The binder covers a lysine-rich surface on a bacterial TNase-like domain-containing protein, made of helical faces together with the neighbouring strands and loops. The binder is an antibody Fv with a heavy chain (HC) and a light chain (LC), each numbered sequentially rather than by an antibody scheme. All structures and outcomes here are computed, and none has been checked by experiment.

Target sequence: MARKETVKKIVDGDTIETSVRKRPIRIEGIDTPEKGKPGYSEAKQALGKLLKGEKVTVTPVATDQYGRTVAKVKLGNALVNNLMKKHQKK

Starting design: VH: EVQLQQSGPELVKPGASVKISCKASGYTFTDHGMNWVKQSPEKSLEWIGEMLPEFDLETYNQNFKAKATLTVDQSSSTAYMQLKSLTSEDSAVYYCARRYYDDDLGVLAGFDVWGTGTTVTVSS VL: DIQMTQSPASLSASVGATVTITCRTSENIDDDLAWYQQRQGKSPQLLVYAADNLADGVPSRFSGSGSGTQYSLKINSLQSEDVARYYCQHDSQLSSTFGGGTQLEIK

Predicted starting complex, target first:
Amino acid sequence: MARKETVKKIVDGDTIETSVRKRPIRIEGIDTPEKGKPGYSEAKQALGKLLKGEKVTVTPVATDQYGRTVAKVKLGNALVNNLMKKHQKK
Amino acid sequence: EVQLQQSGPELVKPGASVKISCKASGYTFTDHGMNWVKQSPEKSLEWIGEMLPEFDLETYNQNFKAKATLTVDQSSSTAYMQLKSLTSEDSAVYYCARRYYDDDLGVLAGFDVWGTGTTVTVSS
Amino acid sequence: DIQMTQSPASLSASVGATVTITCRTSENIDDDLAWYQQRQGKSPQLLVYAADNLADGVPSRFSGSGSGTQYSLKINSLQSEDVARYYCQHDSQLSSTFGGGTQLEIK
């Protein structure tokens, strides 16, 4: 049985907070522009349009040096990193 | 100035298919999801699905997955819904509707613009 | 599957009255609730989104409130042009559900 988590906050274009975890989730396979760089606001807005308030499937794959869970994240059956292709860093 | 112009009424036989168009103008087509809604003669509203051109993503109401197919032609800013295997229960008014996202509040902002509606009548 | 229970199904009130339409949900929807007005023969029009945010151009006599599983649309100082059918909607990316509607008439 896959567990779903509600997205509560969009931290930036590749990082979210959910209802069931205390630490942010870094979405595996997304590398969006840093704050202050072109495309930052657009990527964050796009992730918000897509995920804010939605139930997602989180599959952890690692923990980074800041304690964030690095995870594959799905909206329904679609991987979020694939949905965010237009917003990756060049 | 934002407008959603739908194709005209359809009178069809059971078992046929129809394809309804929704031409958008006055905004950047790929910035907003396009939704489809069925309104029965009894005036109930049912969400059919959403096409999100920005993400190349379609989402469907489970009850319509076998009935409806949503597509877009980005070059003409036109959304389409195909309904197949029509029965009398599919007789309804069908709307397209644009989803808005309030970036300042960070929330989905409902369907802020609706199309003109397309009446589909399935005759026996 | 989120169930939306809208009440009353029909409502009649005098010009100048205050009326309230309610929408209960089968589970917490975190304020992802919109309200629509549909006048006879017209497409629906957005009134309120995210539970309590008035859409552009909507008169201030309309207001939305509520949280969790219970939401309301309030119309103060009812006017004759408010004769319409009203719907609530759970507005989400993977699914959306409309309430059954409320027909408002002027007595």

At the start, the HC loops sit on the helices, around target Q45 to L50 and L83. The LC loops reach target K8, E54, K55, L75 and G76. Each step is made on the reference, meaning the best design so far, and compared with it.

Step 1 combines HC D103→E in CDR-H3 with LC L94→F in CDR-L3. The aspartate rests against target Q45, and the leucine against target L75 and G76. Summary for the pair: a predicted setback. Both new side chains keep the same partners, so the extra bulk finds nothing new to touch. The contacts do not reveal which substitution is responsible.

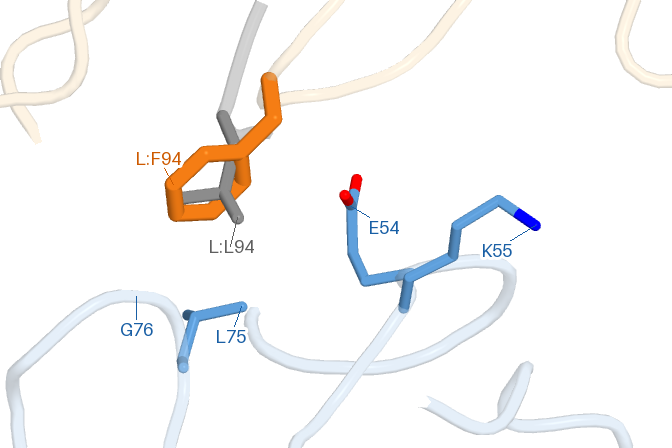
LC L94→F beside target E54, K55, L75 and G76, with the old side chain gray, the new one orange and target residues blue, as in all close-ups. Each close-up shows one of several predicted models, with close polar atoms joined by dashes; the discussion ignores those that don't recur across predictions.

Step 2 makes HC L105→P, at a CDR-H3 position with no consistent target contact. The verdict is essentially unchanged predicted binding. Proline now lies against target Q45, but HC Y101 loses target G48, HC D103 loses Q45, and the HC G106 backbone loses its hydrogen bond to K52. The loop seems to trade contacts without net gain, and the substitution is not kept.

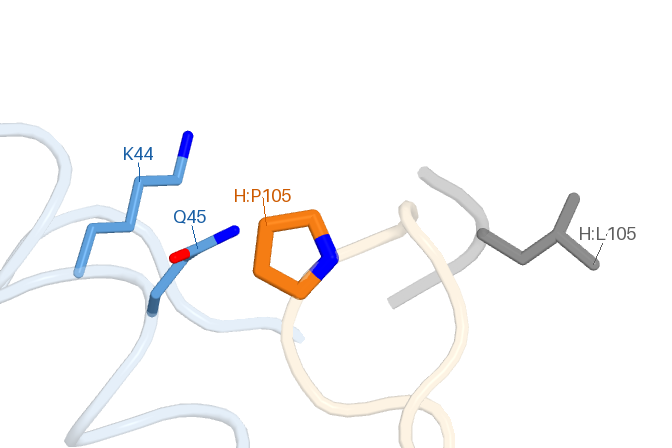
HC L105→P near target K44 and Q45, with the old binder laid onto the new pose.

Step 3 makes HC F55→I in CDR-H2, where the ring nestles among target A46, L50 and L83. This substitution tends to worsen predicted binding, and by a lot. The complex no longer has a reliable pose. Isoleucine is hydrophobic too, but shorter and branched near the backbone, so it probably cannot fill the patch as a flat ring does.

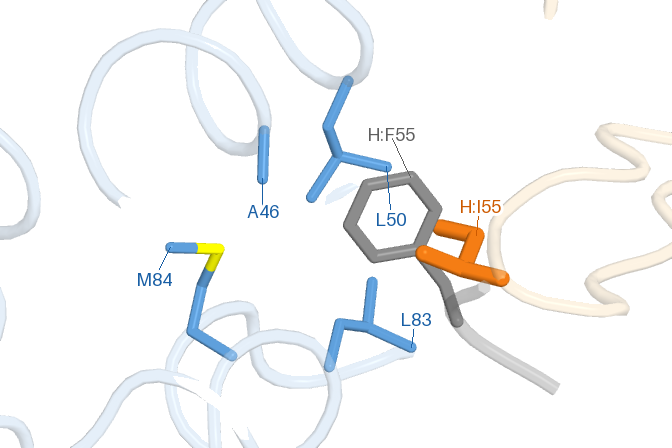
HC F55→I with target A46, L50, L83 and M84.

Step 4 pairs LC S92→D with LC L94→I. The serine grazes target E54, and the leucine lies on target L75 and G76. There is reason to expect that the pair makes binding much weaker. The model cannot place this variant with confidence. Aspartate beside E54 could cause charge repulsion, and isoleucine could fit the loop poorly, but the effects cannot be separated.

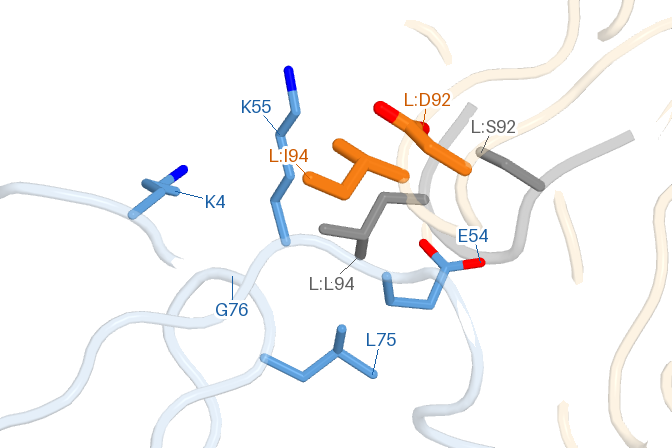
LC S92→D and L94→I near target K4, E54, K55, L75 and G76, with the variant laid onto the earlier pose.

Step 5 combines HC F55→I with HC D103→E, replacing the ring on target A46, L50 and L83 and the aspartate on target Q45. Summary for this combination: a large predicted setback. Again no trustworthy pose emerges. F55→I did this alone in step 3, and the longer acid offers no rescue.

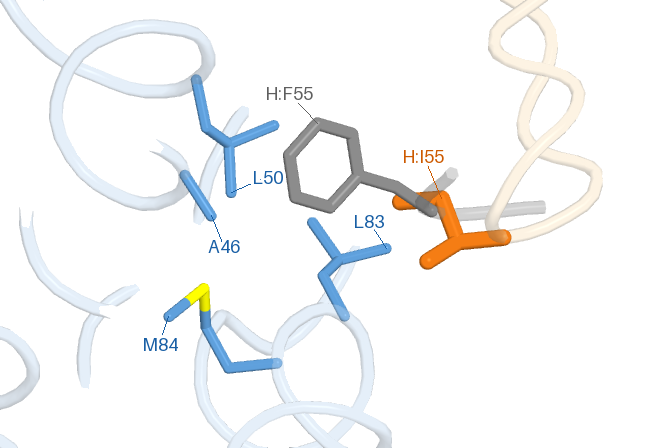
HC F55→I near target A46, L50, L83 and M84, with the variant laid onto the earlier pose.

Step 6 makes HC E54→W in CDR-H2, where the glutamate forms a salt bridge with target K49. The verdict is sharply reduced predicted binding. The docking becomes uncertain. Tryptophan removes the lysine's countercharge and adds a large ring right beside HC F55, and either could unsettle the site.

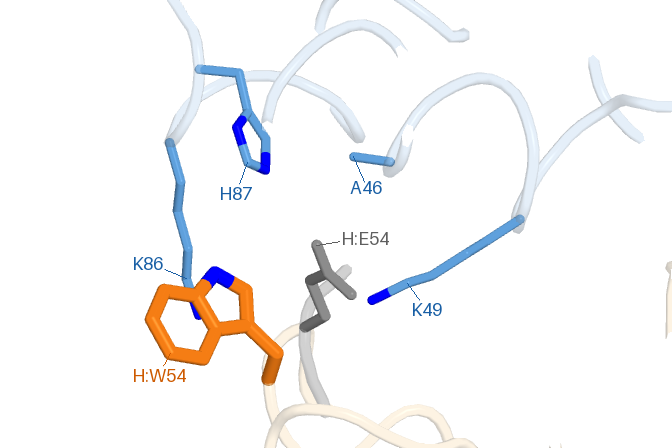
HC E54→W near target A46, K49, K86 and H87, with the variant laid onto the earlier pose.

Step 7 makes LC D32→N in CDR-L1, where the aspartate only brushes target G53. This substitution tends to improve predicted binding. Asparagine forms a hydrogen bond to the G53 backbone. Its amide can donate a hydrogen to a backbone carbonyl, which a charged aspartate cannot, and this likely explains the gain at almost unchanged size. The variant becomes the reference.

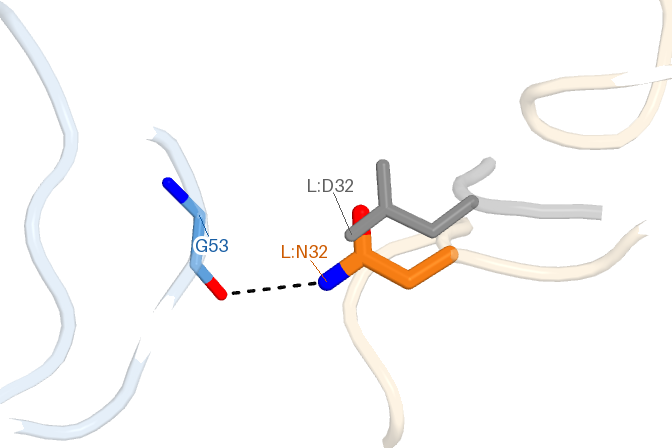
LC D32→N with target G53.

Step 8 combines HC L105→P with LC Q93→L. HC L105 has no settled contact, while the CDR-L3 glutamine hydrogen-bonds to the target K49 backbone, lies against target E54 and bonds to it through the backbone. There is reason to expect that the pair makes binding stronger. LC L93 gives up the K49 bond, keeps the E54 contacts and adds packing on target L50, while HC F55 gains contact with K49. The proline just skims target Q45 and K52, and the CDR-H3 contacts lost in step 2 are lost again. Since proline alone was neutral earlier, covering the nonpolar L50 is a plausible source of the gain, although Q93→L is never tested alone. Both substitutions join LC N32 in the reference.

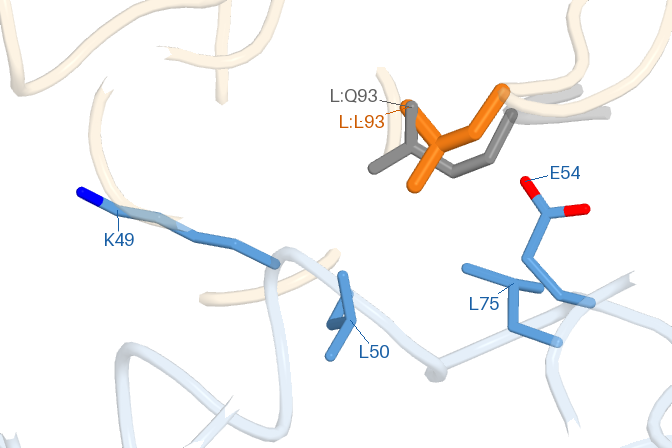
LC Q93→L with target K49, L50, E54 and L75.

Step 9 pairs HC F55→Y with LC L93→Y. The phenylalanine touches target A46, K49, L50 and L83, and the leucine touches target L50 and E54. Summary for the two tyrosines: a large predicted setback. No dependable pose remains. Both positions meet L50, so added bulk and hydroxyl groups may crowd a snug nonpolar region, but neither substitution can be singled out.

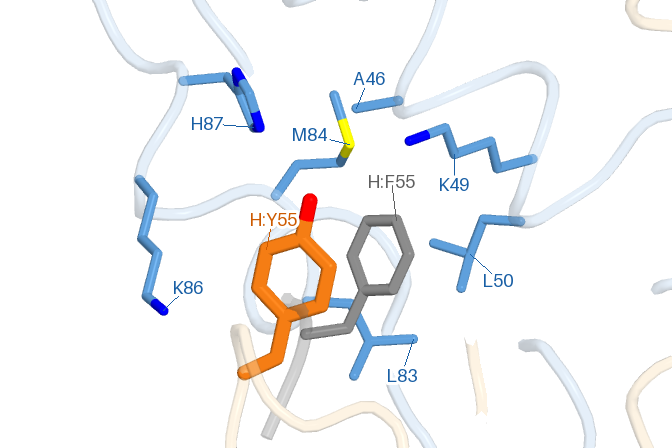
HC F55→Y near target A46, K49, L50, L83, M84, K86 and H87, with the variant laid onto the earlier pose.

Step 10 makes HC L108→P in CDR-H3, where the leucine is in faint contact with target K49 and E54. The verdict is roughly unchanged predicted binding. Proline makes an equally light touch on target K52, suggesting that this side chain contributes little either way. The reference stays.

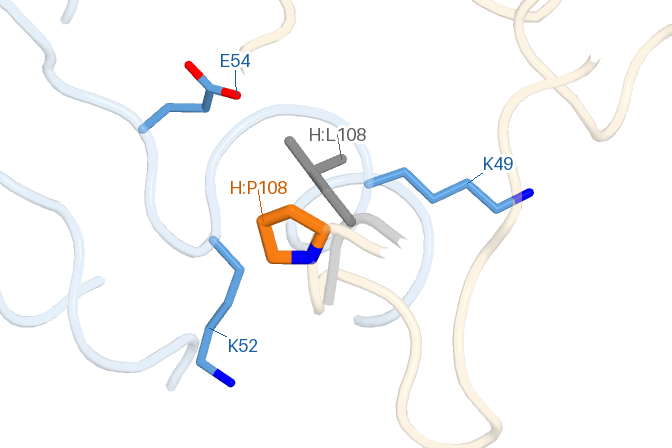
HC L108→P with target K49, K52 and E54.

Step 11 combines HC V107→T with LC L94→T. The valine has no lasting target contact, and the leucine covers target L75 and G76. This pair tends to leave predicted binding alone. HC T107 hydrogen-bonds to target K52 and the HC G106 backbone to target Q45, while LC T94 keeps L75 but loses G76. The new bonds may offset the lost packing, or both may matter little. Neither substitution is kept.

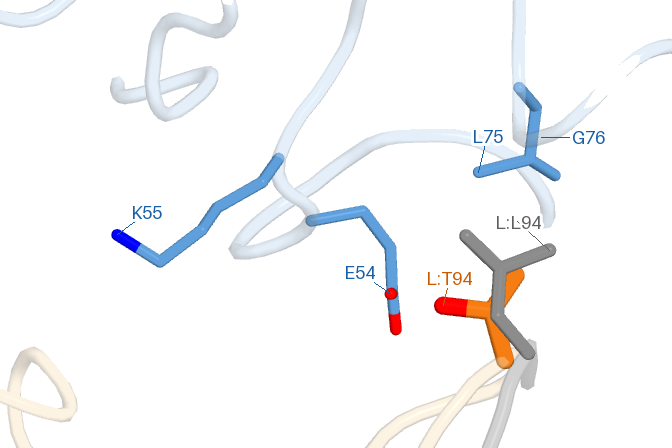
LC L94→T with target E54, K55, L75 and G76.

Step 12 makes HC G106→L, where the CDR-H3 glycine passes lightly over target G48, K49 and K52. There is reason to expect that this makes binding weaker. Leucine does pack on G48, so the contacts offer no clear explanation. Glycine's small size or backbone freedom may be what lets the loop lie close to the helix.

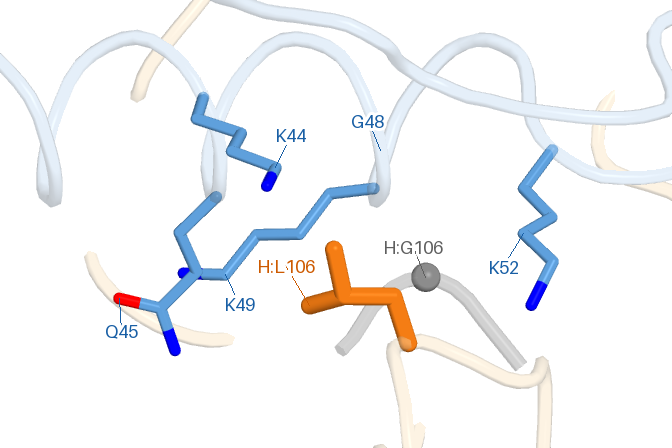
HC G106→L with target K44, Q45, G48, K49 and K52.

Step 13 makes LC S92→E. In the current reference, the serine hydrogen-bonds to target E54. Summary for S92→E: a large predicted setback. The variant cannot be docked convincingly. A small hydrogen-bond donor gives way to a longer acid facing another acid, so repulsion is a likely cause, consistent with the aspartate variant of step 4.

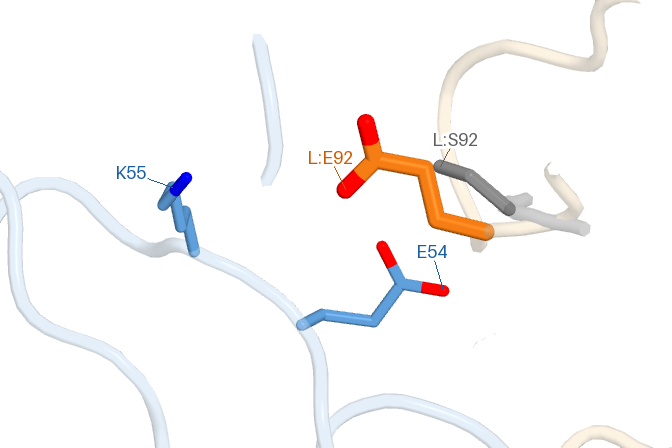
LC S92→E near target E54 and K55, with the variant laid onto the earlier pose.

Step 14 pairs HC F55→D with LC L94→N, replacing the ring on target A46, K49, L50 and L83 and the leucine on target L75 and G76. The verdict is greatly reduced predicted binding. The model settles on no credible arrangement. Both hydrophobic side chains become short and polar, which probably forfeits their packing, though the share of each is unknown.

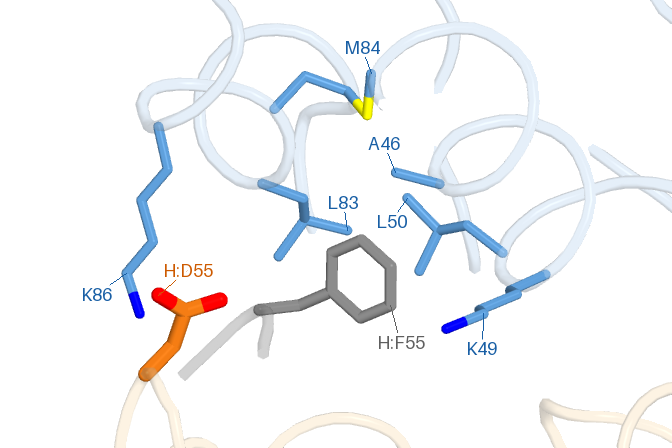
HC F55→D near target A46, K49, L50, L83, M84 and K86, with the variant laid onto the earlier pose.

Step 15 combines HC L57→V in CDR-H2 with LC L94→E. These leucines rest on target L83 and on target L75 and G76, respectively. The pair tends to worsen predicted binding severely. Valine still reaches L83, while glutamate exchanges the packing for a hydrogen bond to the G76 backbone. A charge beside the nonpolar L75 may be costly, and the shorter valine may contribute too.

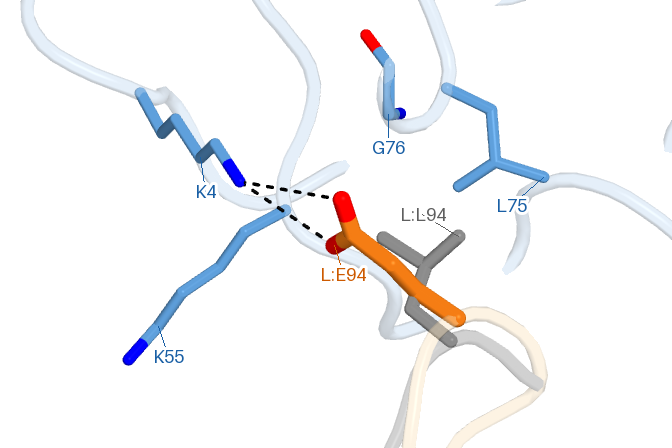
LC L94→E with target K4, K55, L75 and G76.

Step 16 makes LC D30→N in CDR-L1. The aspartate, paired with target K8 at the start, now rests against target T6. There is reason to expect that this makes binding neither stronger nor weaker. Asparagine hydrogen-bonds to T6, perhaps gaining little because water can serve these polar groups equally well. It is not kept.

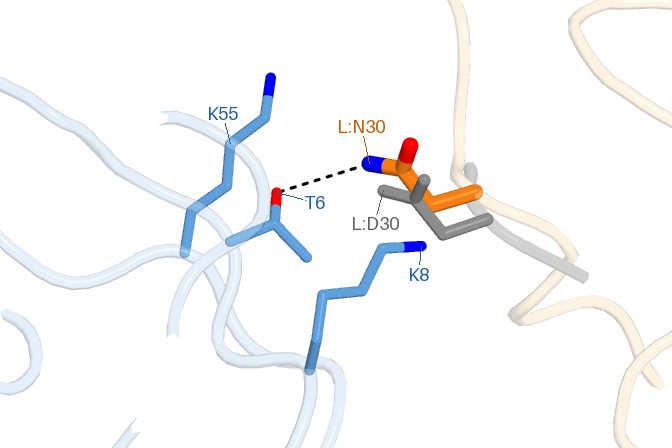
LC D30→N with target T6, K8 and K55.

The best design overall is the reference from step 8, carrying HC L105→P, LC D32→N and LC Q93→L. It is predicted to bind far better than the start, with a confidently modelled interface.

Final design: VH: EVQLQQSGPELVKPGASVKISCKASGYTFTDHGMNWVKQSPEKSLEWIGEMLPEFDLETYNQNFKAKATLTVDQSSSTAYMQLKSLTSEDSAVYYCARRYYDDDPGVLAGFDVWGTGTTVTVSS VL: DIQMTQSPASLSASVGATVTITCRTSENIDDNLAWYQQRQGKSPQLLVYAADNLADGVPSRFSGSGSGTQYSLKINSLQSEDVARYYCQHDSLLSSTFGGGTQLEIK

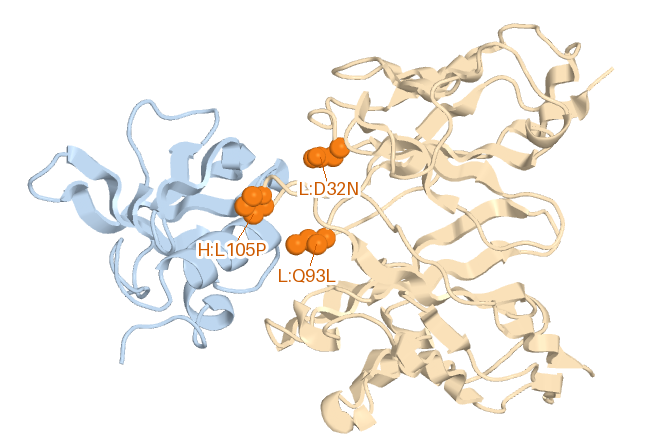
The whole final complex, with the target pale blue, the binder pale orange and side chains that differ from the start as orange spheres.

For this target, the predictions favor a hydrophobic centre bordered by well-matched polar groups. The centre takes phenylalanine at HC 55, on target A46, K49, L50 and L83, with leucines at HC 57 on L83, LC 93 on L50, and LC 94 on L75 and G76. The evidence for these leucines comes only from paired substitutions, and threonine at LC 94 is tolerated in one pair.

Around that centre, the predictions favor an acid at HC 54 for target K49, an amide at LC 32 for the G53 backbone, a small hydroxyl at LC 92 for target E54, and glycine at HC 106. The final model also pairs HC D104 with target K52 and LC E27 with target K55, though neither is tested. HC 105, HC 108 and LC 30 accept the substitutions tried with little predicted effect. The changes to avoid are replacing the HC F55 ring, putting an acid opposite target E54, trading the K49 salt bridge for bulk, and enlarging HC G106.